The target is primosomal replication protein N from an unclassified betaproteobacterium, or possibly one domain of it.

Target sequence: MRRKRLPHPRRPRRRAEPGAGRLAADTQANRVELSGTLAELGPLRHTPAGLPAVEFLIRHASEQVEAGQDRRVNAEIQAIAFDTLARQIAAMQLGTAVKAQGFLAAKSQRSAKLVLHVTNMEFLEGV

Starting binder, a 64-residue minibinder: SKAFFRDPDDLLWWMDYTFGDGELRELLSSLKARGMSLEEVMKKVDGMTEEEVIRFFEDILRES

A model of the two together, with the target as the first chain:
């Protein structure tokens, strides 16, 4: 079942009002939602602790509005998933339309390459 | 808990995941220079915790 990963409100109130309840600083915000297709799928791997893991590539194409102008967007992002979700993703067919939710992180503590850590995935078109 | 690598491909994947491109290349070069295969590394780290395995590789990087 999909889970919401937004425990903190974003800009829940006007800035700088005296007497506002509490000031909220959302220093934990790191949420990505991305639709695309499963373009590449690595083999199911296991960490030394035995946790299943799979690396895959999400290919995204859309049209967006930026600064008042339409823009065609194409992107590919490296992704990883763990545990039960990794087993589910490792069994998917390439080309499946998906909607992924997760957070961005460096590939490792020693690399600046970004990877989407997928914590939830929806299958958008199962035909 | 104790680290367990199922095969050399899992070990290599985990090294890449943990250290990244540049340090992985250096590690593989250093292991080759020491005459160590990935299978031998698996035996060497058998029974270590994950933290101890990381330190084993960090020591190799420091000595290269």
């Amino acid at each position: 079942m999909r889970r919401k990963r937004l425990p903190h409100p974003r800009r829940p109130r006007r800035r700088a009002e005296p007497g506002a309840g509490r000031l909220a600083a959302d220093t934990q915000a790191n949420r990505v939602e991305l639709s695309g297709t499963l373009a590449e799928l690595g083999p199911l791997r296991h960490t030394p602790a035995g946790l299943p893991a799979v690396e895959f590539l999400i290919r995204h194409a859309s049209e967006q509005v930026e600064a008042g102008q339409d823009r065609r967007v194409n992107a590919e992002i490296q992704a990883i998933a763990f545990d039960t979700l990794a087993r589910q993703i490792a069994a998917m067919q390439l080309g499946t339309a998906v909607k992924a939710q997760g957070f961005l992180a460096a590939k490792s503590q020693r690399s600046a390459k970004l990877v989407l850590h997928v914590t939830n995935m929806e299958f958008l078109e199962g035909v | 808990s104790k680290a367990f690598f199922r095969d050399p491909d899992d070990l290599l994947w985990w090294m890449d995941y943990t250290f990244g491109d540049g340090e992985l290349r250096e590690l593989l070069s250093s292991l080759k220079a020491r005459g160590m295969s990935l299978e031998e590394v698996m035996k060497k780290v058998d029974g270590m915790t994950e933290e101890e395995v990381i330190r084993f590789f960090e020591d190799i990087l420091r000595e290269s």

The site spans the target's strand residues Arg45, His46, Thr47, Gly50, Ala53, Glu55, Ile80, Lys107 and Ser108, with Pro48 and Arg110 in loops. Every structure and outcome here is an unverified prediction, computed rather than measured. Each round modifies the reference, the best design so far, and is compared with it.

Problem: What does Phe4→Tyr + Asp16→Gln do to the starting binder?

Solution: The ranking hardly moves, and the reference stays. In the binder's opening loop, position 4 keeps its backbone hydrogen bond to the target's Pro48. In helix 1, neutral Gln16 gives up the salt bridge to the target's Lys107, while binder Trp13 gains a hydrogen bond to target Glu55, perhaps compensating.

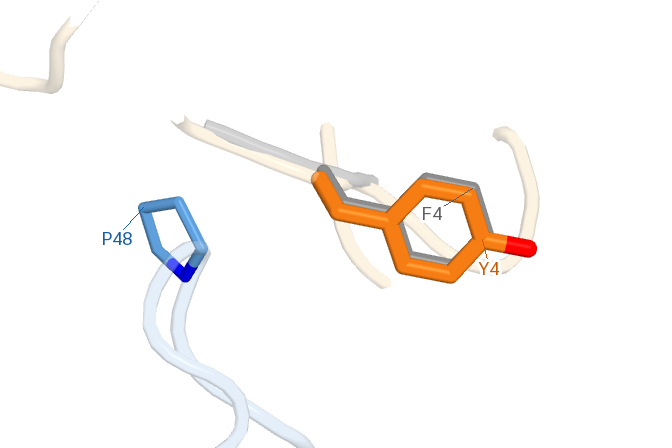
Phe4→Tyr beside the target's Pro48, with the old side chain gray, the new one orange and target residues blue. Dashes in these pictures mark polar contacts in a single prediction; the text counts only contacts that most of the models share.

Problem: How does Asp9→Glu fare in helix 1?

Solution: It is predicted to be harmless, but no better. Aspartate only grazes the target's Arg45, whereas the longer glutamate forms a salt bridge. Binder Asp10 already pairs with that arginine, so a second partner may add little.

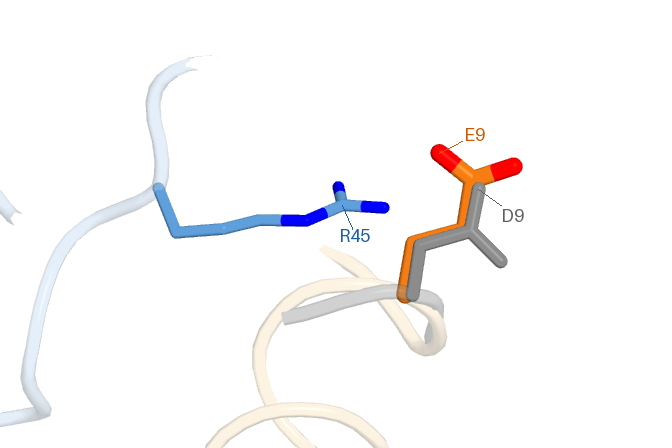
Asp9→Glu near the target's Arg45.

Problem: What follows from Phe5→Ile in the opening loop?

Solution: The design ranks about level and is not kept. Both side chains rest against the target's Pro48, suggesting that this nonpolar contact does not require an aromatic ring.

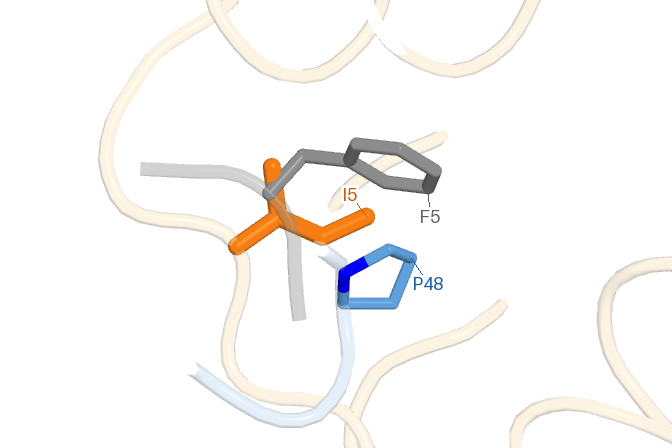
Phe5→Ile next to the target's Pro48.

Problem: What is the effect of Arg6→Tyr + Glu23→Arg?

Solution: The modelled interface deteriorates sharply. In the loop, Tyr6 loses the contact arginine made with the target's His46. In helix 2, a salt bridge to the target's Arg110 gives way to two positive charges close together. Repulsion is a plausible cost, but either substitution could contribute.

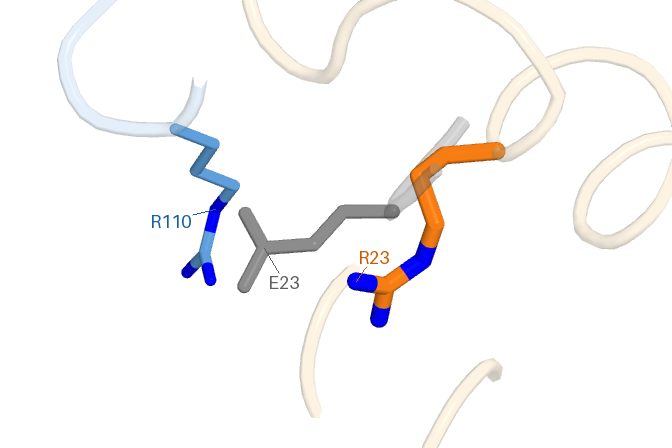
Glu23→Arg with the target's Arg110.

Problem: How does the opening loop respond to Ala3→Leu?

Solution: The design ranks worse. Leucine leans on the target's Pro48, which alanine only brushed. However, among several contact changes, binder Asp10 and Asp21 lose their salt bridges to target Arg45 and Lys107. The extra bulk may disturb the fit farther along.

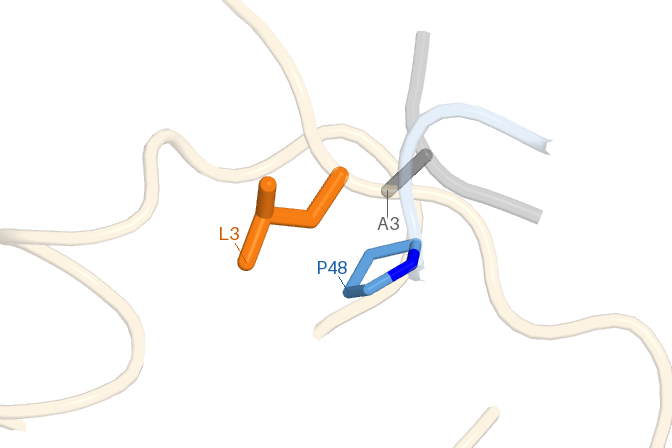
Ala3→Leu beside the target's Pro48.

Problem: What about Ala3→Phe + Asp9→Asn?

Solution: This pair is far inferior by the score. Phe3 lies against the target's Pro48, but binder Glu50 loses contact with that proline, and Asp10 loses its bridge to target Arg45. Asn9 remains marginal to the interface. Crowding at position 3 would fit the leucine result, although the charge removed at position 9 may also matter.

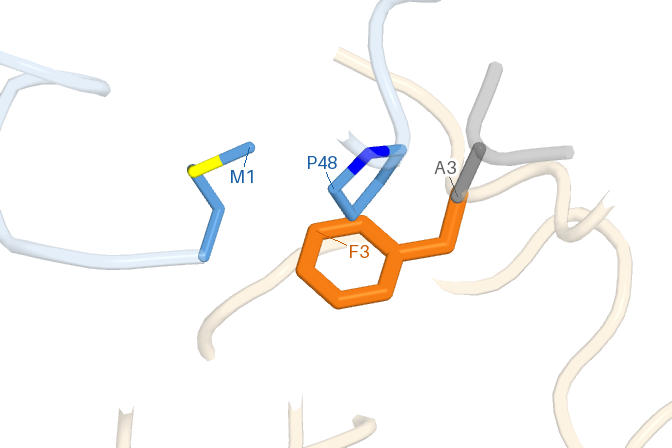
Ala3→Phe with the target's Met1 and Pro48.

Problem: What happens with Asp10→Tyr in helix 1?

Solution: It is predicted to be very harmful. A large neutral ring replaces the small carboxylate that paired with the target's Arg45, and the model cannot place the binder reliably.

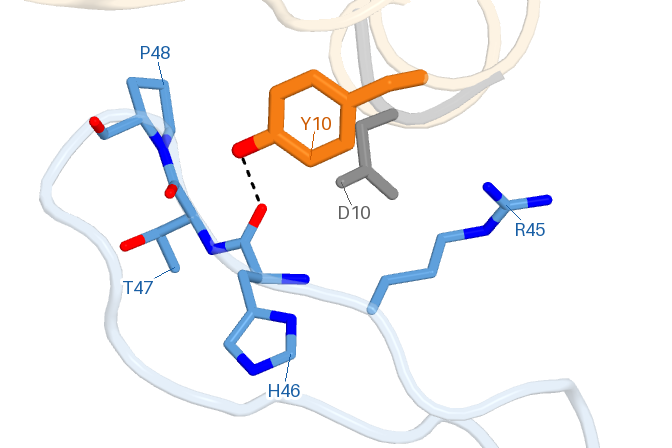
Asp10→Tyr with target residues Arg45, His46, Thr47 and Pro48.

Problem: How does Asp10→Tyr + Asp16→Pro compare with the reference?

Solution: It ranks far worse, again with an uncertain binding position. The acids facing the target's Arg45 and Lys107 are both gone, and proline tends to disrupt helices. Since Tyr10 alone already causes a large drop, proline's share is unknown.

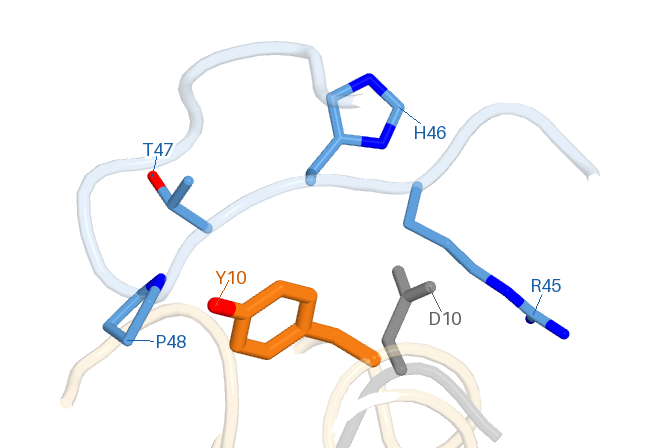
Asp10→Tyr in the double substitution, near the target's Arg45, His46, Thr47 and Pro48.

Problem: What does Asp10→Val do?

Solution: The design falls far below the reference, and its placement cannot be trusted. Valine is much smaller than tyrosine, so bulk alone is an unlikely explanation. Neither offers aspartate's carboxylate to the polar patch around the target's Arg45.

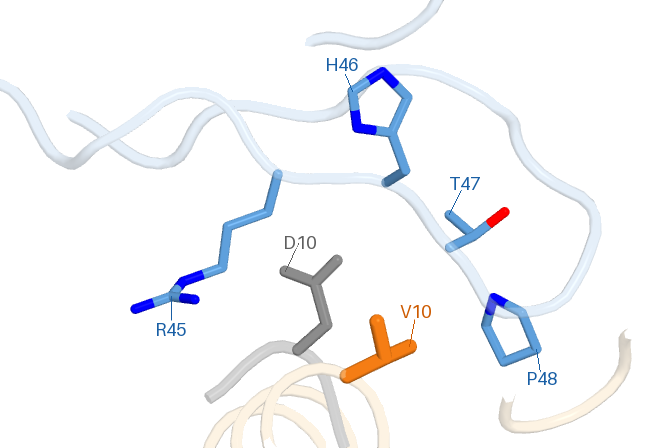
Asp10→Val alongside the target's Arg45, His46, Thr47 and Pro48.

Problem: What comes of Phe4→His + Thr18→Val?

Solution: The modelled interface improves, and this becomes the reference. His4 preserves the backbone hydrogen bond to the target's Pro48, while Val18 in helix 1, like threonine, only skims target Ser108. Binder Trp14 gains contact with target Thr47. These small differences do not clearly explain the gain, and neither substitution can be credited alone.

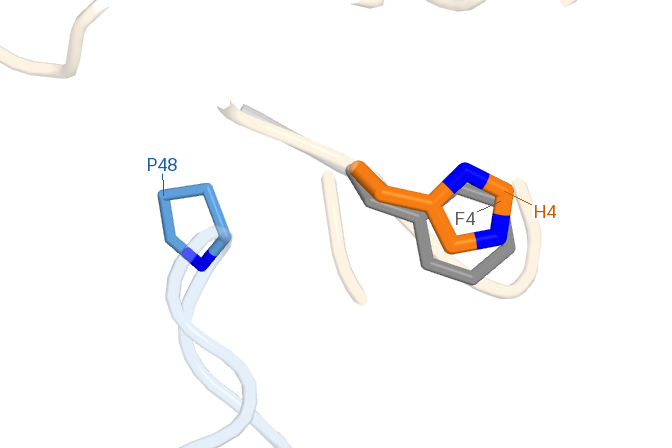
Phe4→His beside the target's Pro48.

Problem: How does Ala33→Lys in helix 2 affect the design?

Solution: Its rank is essentially unchanged, so the reference stands. Neither residue makes lasting contact with the target, which probably explains the tolerance. Binder Glu50 loses touch with target Pro48 at no evident cost.

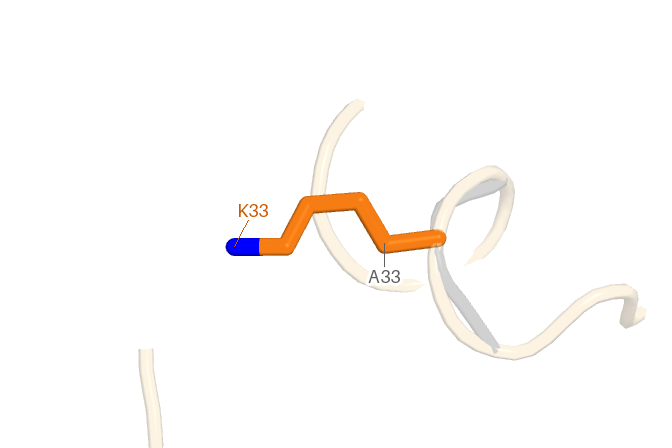
Ala33→Lys, with the old binder laid onto the new pose and no target residue close enough to draw.

Problem: What is the result of Phe5→Ser + Glu23→Leu?

Solution: The pair is predicted to be harmful. Small, polar Ser5 lets go of the target's Pro48, and Leu23 touches the target's Arg110 but cannot form a salt bridge. The binder shifts, losing the His4 backbone bond and the contact between Arg6 and target His46. Either substitution could be responsible.

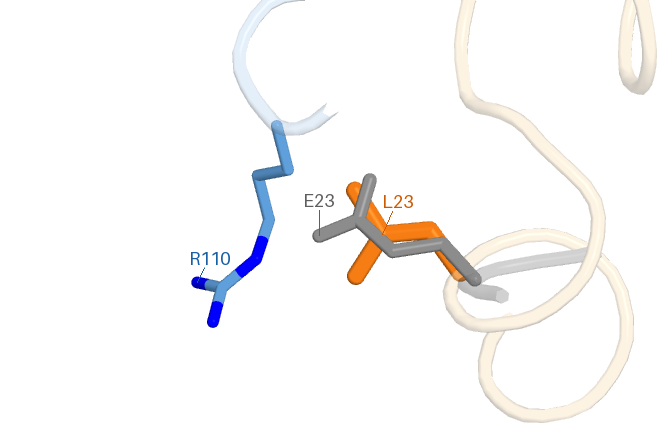
Glu23→Leu next to the target's Arg110.

Problem: Where does Tyr17→Gln + Val18→Thr in helix 1 leave the design?

Solution: It stays roughly even and is not adopted. Gln17 trades tyrosine's contacts with the target's Ile80 and Phe82 for a hydrogen bond to target Glu55, and the restored Thr18 makes a backbone hydrogen bond with target Ser108. These gains may offset losses that include the salt bridges from binder Asp10 and Asp21.

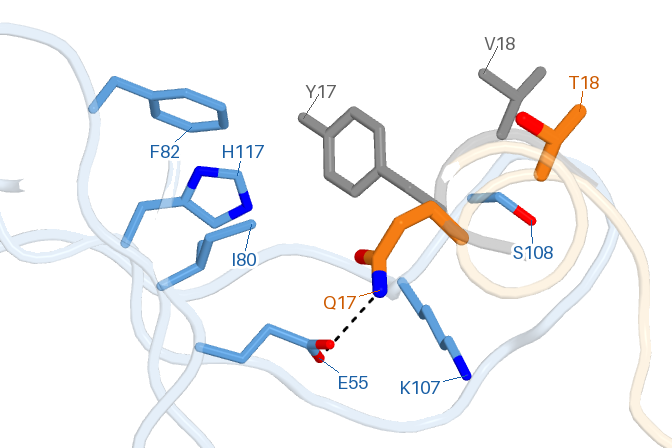
Tyr17→Gln + Val18→Thr among the target's Glu55, Ile80, Phe82, Lys107, Ser108 and His117.

Problem: What does Arg6→Gly do in the opening loop?

Solution: The result is inferior by the score. With no side chain, position 6 loses the target's His46, and the binder moves. Arginine probably helps hold the loop in place, though glycine's flexibility could also contribute.

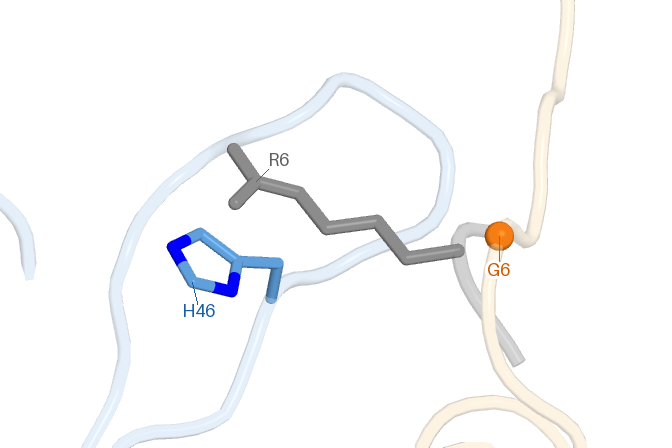
Arg6→Gly near the target's His46.

Problem: How does Arg6→Gln + Asp10→Thr fare?

Solution: The modelled interface deteriorates greatly. Gln6 does not hold the target's His46, and Thr10 only grazes target Arg45 and His46 as the binder shifts. The effects cannot be separated, but both positions have already proved sensitive to single substitutions.

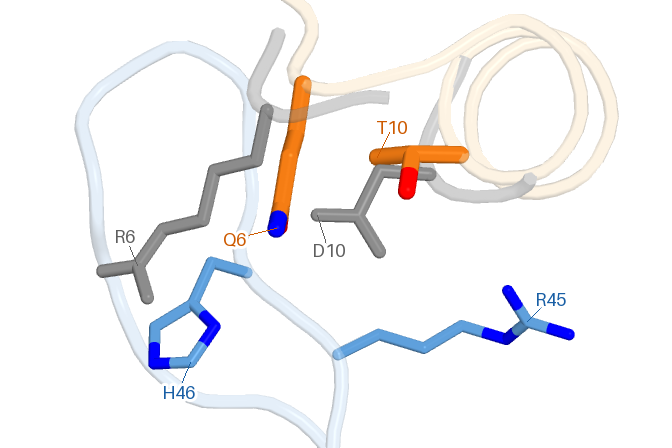
Arg6→Gln + Asp10→Thr with the target's Arg45 and His46.

Problem: What is the effect of Tyr17→Arg?

Solution: It ranks better and is carried forward. Arginine gives up the target's Phe82 but stays against target Ile80, and adds a backbone hydrogen bond with target Ser108. Binder Asp16 and Val18 also gain backbone hydrogen bonds, with target Lys107 and Ser108 respectively, although Asp21 loses its salt bridge. Similar bonds appeared in the Gln17 design, so arginine's advantage may lie in allowing them while its long carbon stem keeps the nonpolar contact.

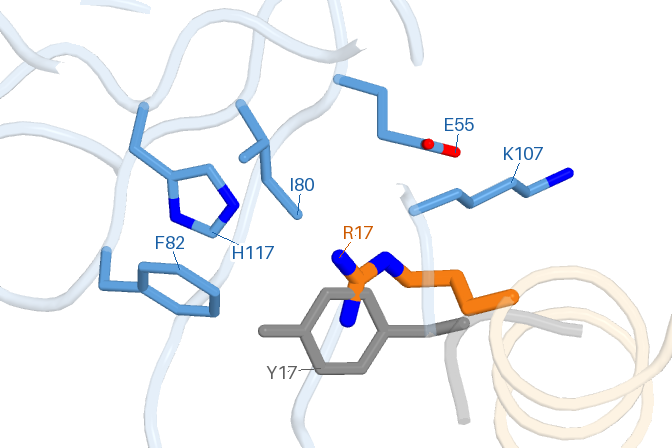
Tyr17→Arg among the target's Glu55, Ile80, Phe82, Lys107 and His117.

This is the overall best design, carrying Phe4→His + Tyr17→Arg + Thr18→Val. It ranks far better than the start, and its interface is predicted with confidence.

Final sequence: SKAHFRDPDDLLWWMDRVFGDGELRELLSSLKARGMSLEEVMKKVDGMTEEEVIRFFEDILRES

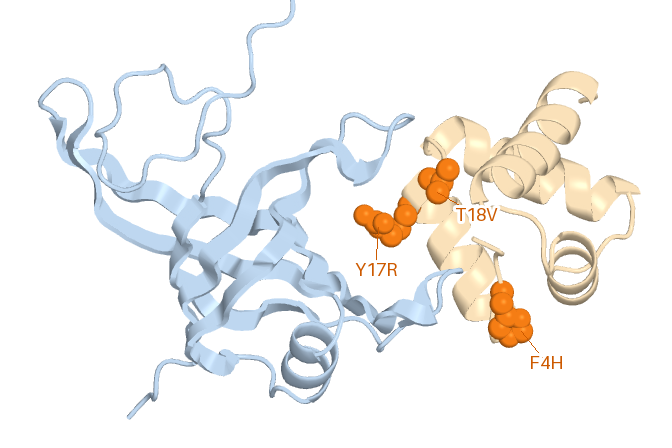
The final complex, with the target pale blue, the binder pale orange and side chains that differ from the start as orange spheres.

The predictions favor keeping aspartate at binder position 10 and arginine at 6. In the final model both hydrogen-bond to the target's His46, Asp10 through that residue's backbone, so the aspartate's value seems to go beyond its original bridge to target Arg45. Around the target's Pro48, they favor a backbone hydrogen bond from position 4, a nonpolar side chain at 5 and a small one at 3. Binder Trp13 covers the target's Arg45, Thr47, Ala53 and Glu55, and Trp14 meets Pro48, though neither tryptophan was varied.

Farther along, the preferred design has Arg17 against the target's Ile80, backbone hydrogen bonds from positions 16 to 18 with target Lys107 and Ser108, and acids facing the target's positive charges: Asp16 at Lys107, and Glu23 and Glu58 at Arg110. The predictions argue against replacing Arg6 or Asp10 and against bulk at position 3. Less certainly, since these changes came in pairs, they also discourage a small polar residue at 5 and removing or reversing the charge at 23.